Mutating a nanobody against a betaproteobacterial HPt domain

This site asks a binder to cover leucine and aromatic side chains while also satisfying the acidic and basic residues around them. It is a mostly helical surface on an HPt domain-containing protein from unclassified Betaproteobacteria. Every structure here is a model, and every gain, loss or lack of change is a computational estimate.

Target sequence: MIILHCYRSHRMPEAFETVVVPRELETLIPAFLANRGKELDALRAALAAANFTQLREIGHRMKGVGASYGFTRISSIGAQIESAARSLDRVALAGQIEAYAGHLRSVRVVYG

Starting nanobody: EVQLVESGGGLVQAGGSLRLSCVASGIILSLKGMAWYRQPPGNERDWVATIIKSYTNYADSVKGRFTVSRDNAKNTLYLQMNSLEPEDTATYYCWDLERDIWGQGTLVTVSS

Numbering runs sequentially along each chain, without an antibody scheme. All mutations were in the nanobody, and each mutant was compared with the baseline, the best design up to that point.

1. The first mutant combined A35S in CDR1 with I52L in CDR2. A35 had only grazed target S68, while I52 packed against target L25 and Y69. The pair was computed to be strongly unfavorable. No reliable binding pose emerged, so the contacts could not explain why such modest substitutions cost so much.

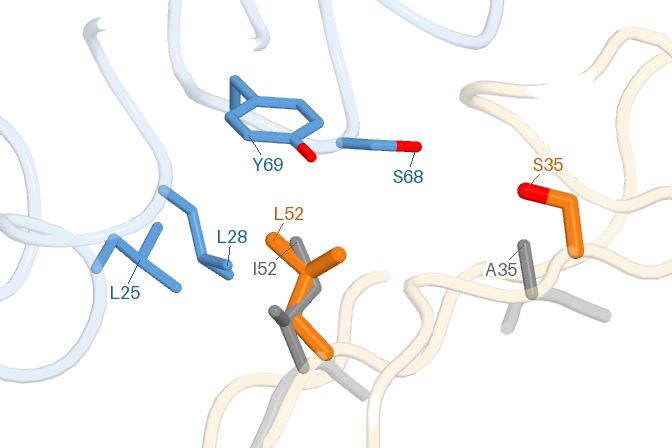
I52L and A35S near target L25, L28, S68 and Y69, with old side chains gray, new ones orange and target residues blue. These views use one predicted model apiece and draw its polar contacts as dashes; the text counts only contacts that most of the models share.

2. I52M changed the same isoleucine, and L97G removed a CDR3 side chain that also rested on target Y69. A large reduction in affinity was expected, and the complex could not be modelled with confidence. Disturbing two contacts on one ring may have been too much.

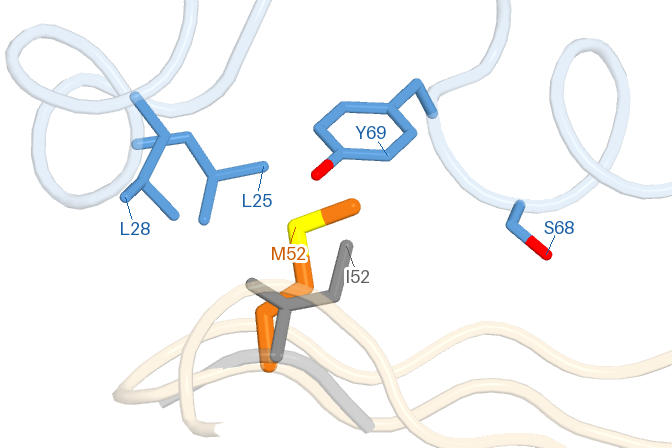
I52M laid onto the earlier pose, beside target L25, L28, S68 and Y69.

3. N57R replaced a CDR2 residue that just brushed target A67, and E98D shortened a CDR3 acid hydrogen-bonded to target N35. This mutant was computed to be favorable and became the baseline. R57 hydrogen-bonded to the backbone of target A67 and packed on G70, whereas D98 only skimmed target Y69. Arginine's reach plausibly outweighed the lost bond, though the mutations were not tested separately.

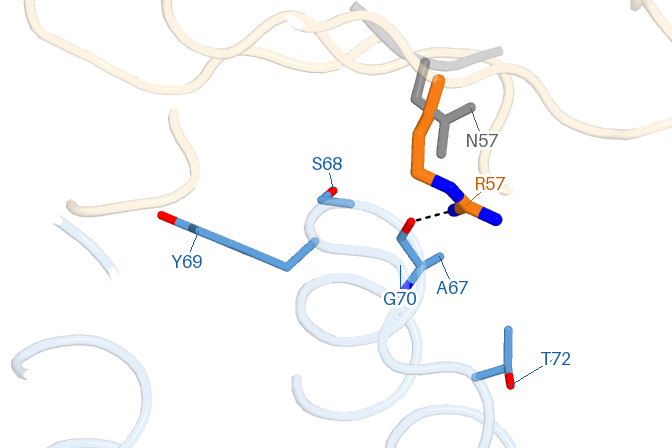
N57R with target A67, S68, Y69, G70 and T72.

4. K53H and S54N altered neighbors in CDR2. K53 had hydrogen-bonded to the backbone of target E24, and S54 held that glutamate through both backbone and side chain. Together they were expected to reduce affinity. H53 kept the backbone bond and packed on target E24 and L25, but N54 made no lasting contact, so losing serine's bonds was the likelier cause.

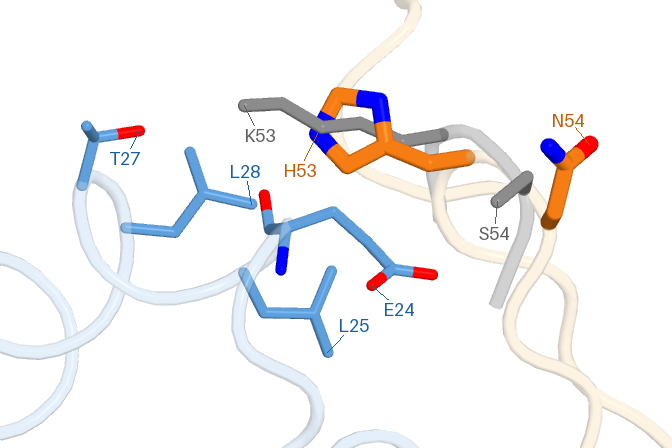
K53H and S54N with target E24, L25, T27 and L28.

5. I52Q put an amide where isoleucine met target L25 and Y69, and K53R enlarged the base bonded to the target E24 backbone. The computed effect was highly unfavorable. Without a dependable pose, neither mutation could be singled out.

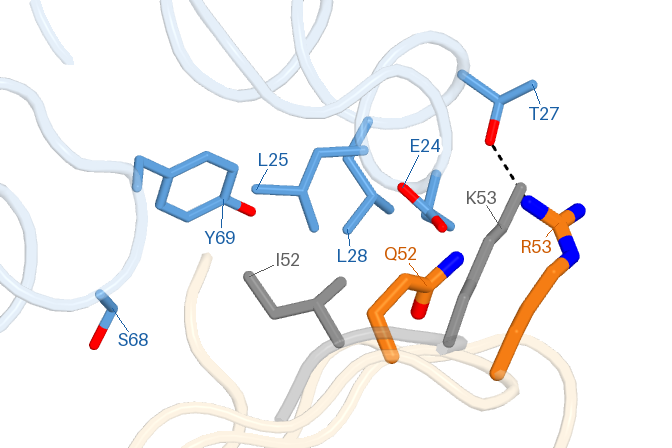
I52Q and K53R near target E24, L25, T27, L28, S68 and Y69.

6. I52Q was next paired with D100N, which neutralized a CDR3 aspartate that packed and formed a salt bridge with target R61. Affinity was expected to fall sharply, and the binder's placement was uncertain. Giving up a charge pair and a nonpolar contact at once may have left this baseline too little support.

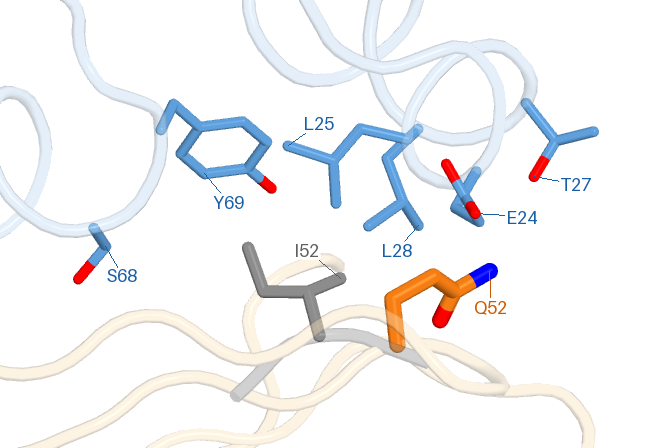
I52Q near target E24, L25, T27, L28, S68 and Y69.

7. Y55F removed the hydroxyl from a CDR2 ring lying on target P22 and L25, while L97K put a positive charge in place of the leucine on target Y69. The combination was computed to be very unfavorable and gave no trustworthy pose. Lysine may have been repelled by target R36, but that was only a guess.

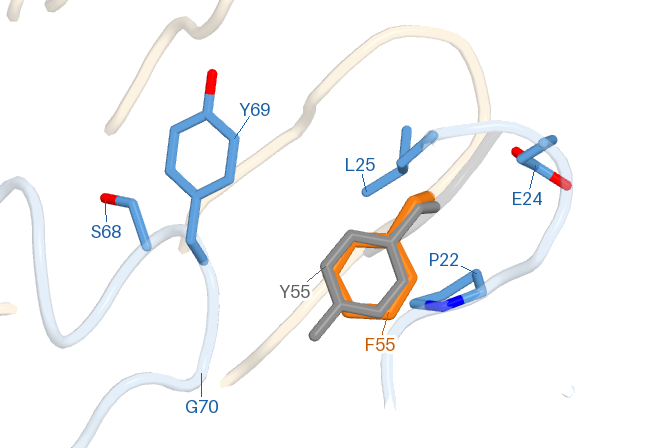
Y55F with target P22, E24, L25, S68, Y69 and G70.

8. T50K replaced a CDR2 threonine that packed and hydrogen-bonded with target S68. W95F shrank the CDR3 ring covering target G64 and V65. These were expected to reduce affinity greatly, and no convincing complex formed. A long, charged chain could have crowded those small target residues, while the smaller ring would cover less of them.

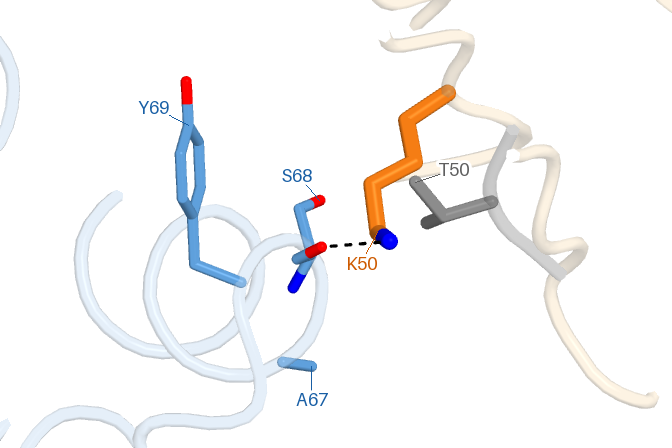
T50K facing target A67, S68 and Y69.

9. K32N changed a CDR1 lysine with no stable target contact, and K53R again replaced the lysine bonded to the target E24 backbone. The pair was expected to enhance affinity, and both were kept. N32 packed on target L28 and hydrogen-bonded through its backbone to Y69, while R53 bonded to target T27 and also packed on L28. Better coverage of that leucine probably helped, and the result suggested that R53 alone had not sunk mutant 5.

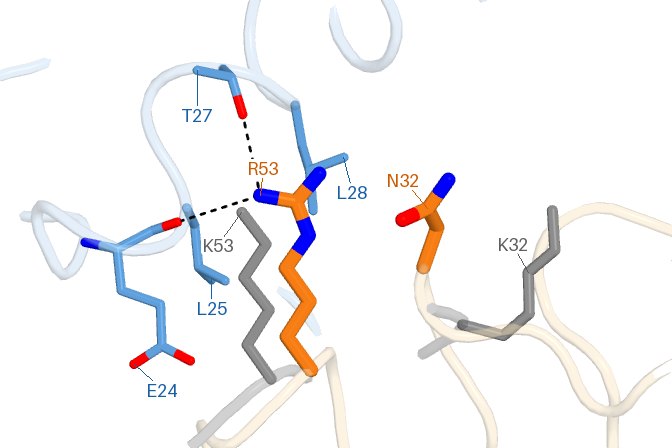
K53R and K32N with target E24, L25, T27 and L28.

10. L29V and G33A changed CDR1 positions that made no regular contact, and L97D replaced a leucine by then resting on target S68. All three were carried forward, as the mutant was computed to be favorable. In a shifted pose, D97 formed a salt bridge with target R36 and packed and hydrogen-bonded with N35. Binder N32 and the A33 backbone bonded to target Y69, framework Y37 reached target H60 and R61, and V29 stayed out of contact. The new charge pair was a plausible contributor, although the shift blurred the credit.

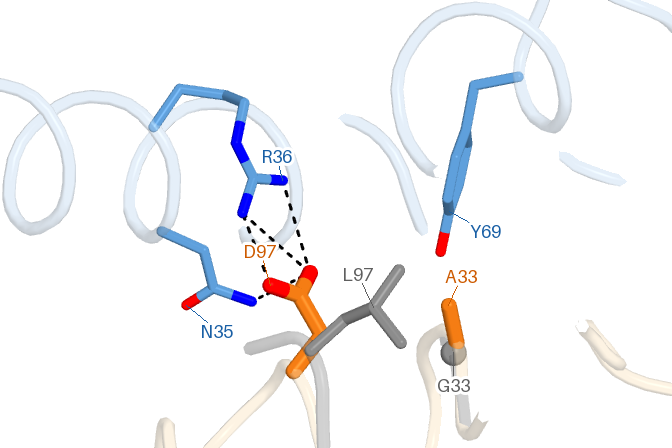
L97D and G33A with target N35, R36 and Y69, the old binder laid onto the new pose.

11. A33Q enlarged the residue whose backbone bonded to target Y69. R53K replaced an arginine that bonded to target T27 and the E24 backbone and packed on L28. A steep drop in affinity was expected. Q33 packed and bonded with target Y69, but binder N32 lost its bond there, D97 lost its bond to target N35, and K53 missed target T27. Q33's new contacts apparently did not repay those losses.

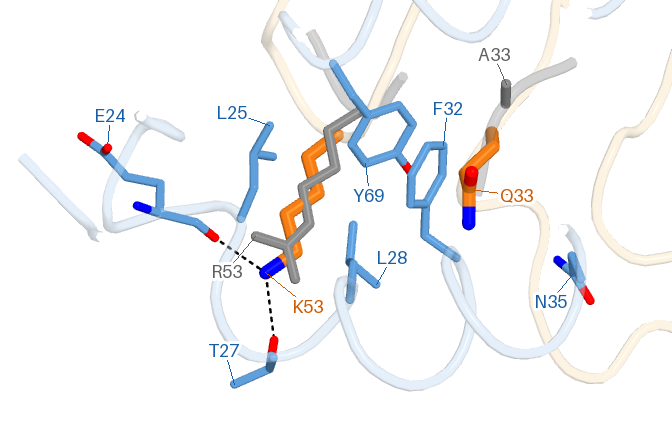
R53K and A33Q among target E24, L25, T27, L28, F32, N35 and Y69.

12. This mutant carried N32V, I52Y and D100E. N32 had packed on target F32 and Y69 and bonded to the latter, I52 lay on target S68 and Y69, and D100 paired with target R61. The set was computed to be strongly unfavorable. The pose moved: V32 lost contact, Y52 met target L25, T27 and L28, and E100 turned to target N35 and R36. The larger side chains may have displaced the binder, which also lost Y37's packing on target H60 and R61.

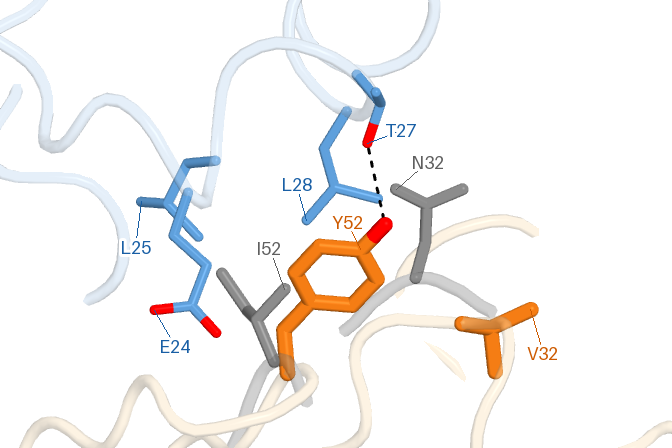
I52Y and N32V near target E24, L25, T27 and L28, the old binder laid onto the new pose.

13. N32V again replaced the asparagine on target F32 and Y69, this time with D98N, at an aspartate then hydrogen-bonded to target N35. The expected result was reduced affinity. N98 still bonded to target N35 through its backbone, but V32 only grazed target L28, and the A33 bond and Y37 packing disappeared. Valine, lacking an amide, probably held CDR1 less well against the target.

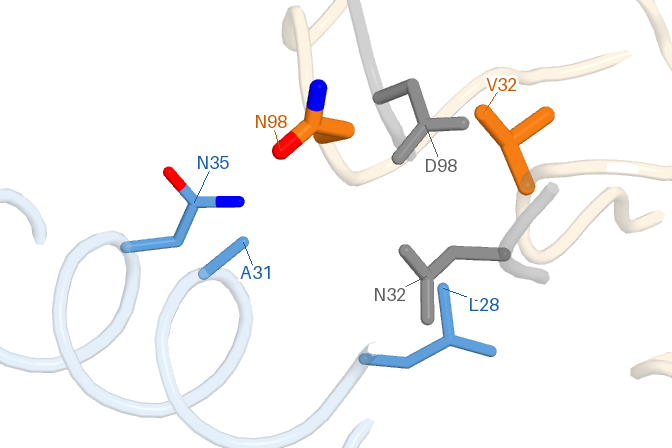
N32V and D98N with target L28, A31 and N35, the old binder laid onto the new pose.

14. Y55N removed a ring that packed on target E24 and L25 and bonded to E24, and D100N neutralized the partner of target R61. This was computed to be heavily unfavorable. N55 touched target P22 and made a backbone bond to E24, while N100 kept only a hydrogen bond to target R61. Small amides likely replaced neither the aromatic surface nor the charge, and CDR1's bonds to target Y69 were lost too.

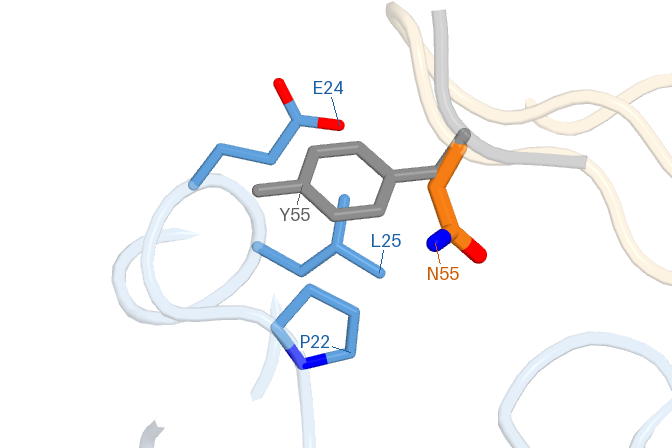
Y55N with target P22, E24 and L25, the old binder laid onto the new pose.

15. A33S added a hydroxyl where the backbone bonded to target Y69, and D100G deleted the side chain paired with target R61. The mutations were expected to reduce affinity substantially. S33 packed and bonded with target Y69, displacing or replacing the bond from binder N32, while G100 had no steady partner. The missing salt bridge, along with Y37's lost packing, was a likely cause.

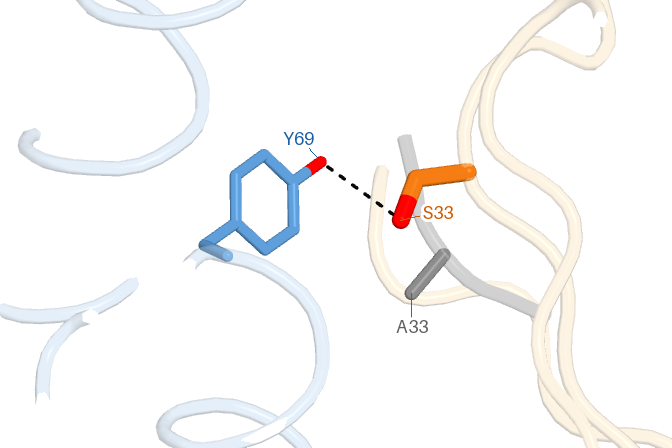
A33S beside target Y69.

16. M34L changed a CDR1 residue with no persistent target contact, and I52Q replaced the isoleucine on target S68 and Y69. The pair was computed to be favorable and became the baseline. Q52 packed on target L28 and Y69 and hydrogen-bonded to Y69, as the bonds from binder N32 and A33 were lost. Binder Y37 gained a bond to the target R61 backbone, and L34 remained out of contact. Given mutants 5 and 6, glutamine's fit seemed to depend on its partner mutations or the intervening changes.

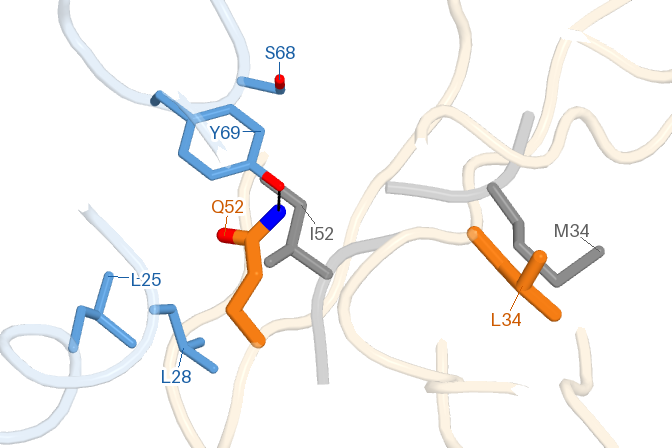
I52Q and M34L near target L25, L28, S68 and Y69.

17. R57H, D97Y and D100Q replaced three charged residues. R57 had bonded to the target A67 backbone and packed on S68, D97 packed on target N35 and paired with R36, and D100 paired with target R61. Affinity was expected to decline severely, and no credible pose remained. Removing two salt bridges together was a reasonable explanation.

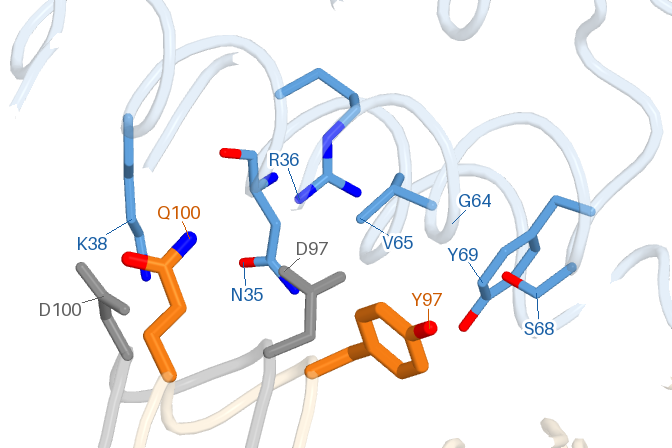
D97Y and D100Q laid onto the earlier pose, near target N35, R36, K38, G64, V65, S68 and Y69.

Mutant 16 was the best overall, computed to be far more favorable than the start and with a confidently predicted interface. It carried L29V, K32N, G33A, M34L, I52Q, K53R, N57R, L97D and E98D.

Final nanobody: EVQLVESGGGLVQAGGSLRLSCVASGIIVSLNALAWYRQPPGNERDWVATIQRSYTRYADSVKGRFTVSRDNAKNTLYLQMNSLEPEDTATYYCWDDDRDIWGQGTLVTVSS

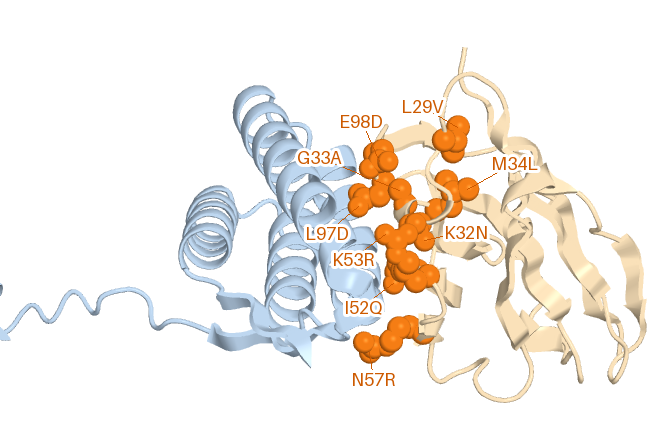
The final complex, with the target pale blue, the binder pale orange and side chains that differ from the start as orange spheres.

The predictions favored acids opposite the target's arginines: binder D97 at R36, D100 at R61 and framework E44 at R56 and R86. Around target L28 and Y69, they favored side chains that could both pack and hydrogen-bond, namely binder N32, Q52 and R53, although Q52 depended on context. Binder S54 supplied a small hydroxyl for target E24, Y55 a ring for P22 and L25, and R57 a long donor for the A67 backbone. Binder T50, W47 and W95 covered the target helix from R61 to S68.

Since mutations always came in groups, the warnings apply to combinations. The predictions disfavored every mutant that altered binder D100 or Y55, and those that put lysine at 50 or 97, valine at 32, tyrosine at 52 or anything larger than alanine at 33.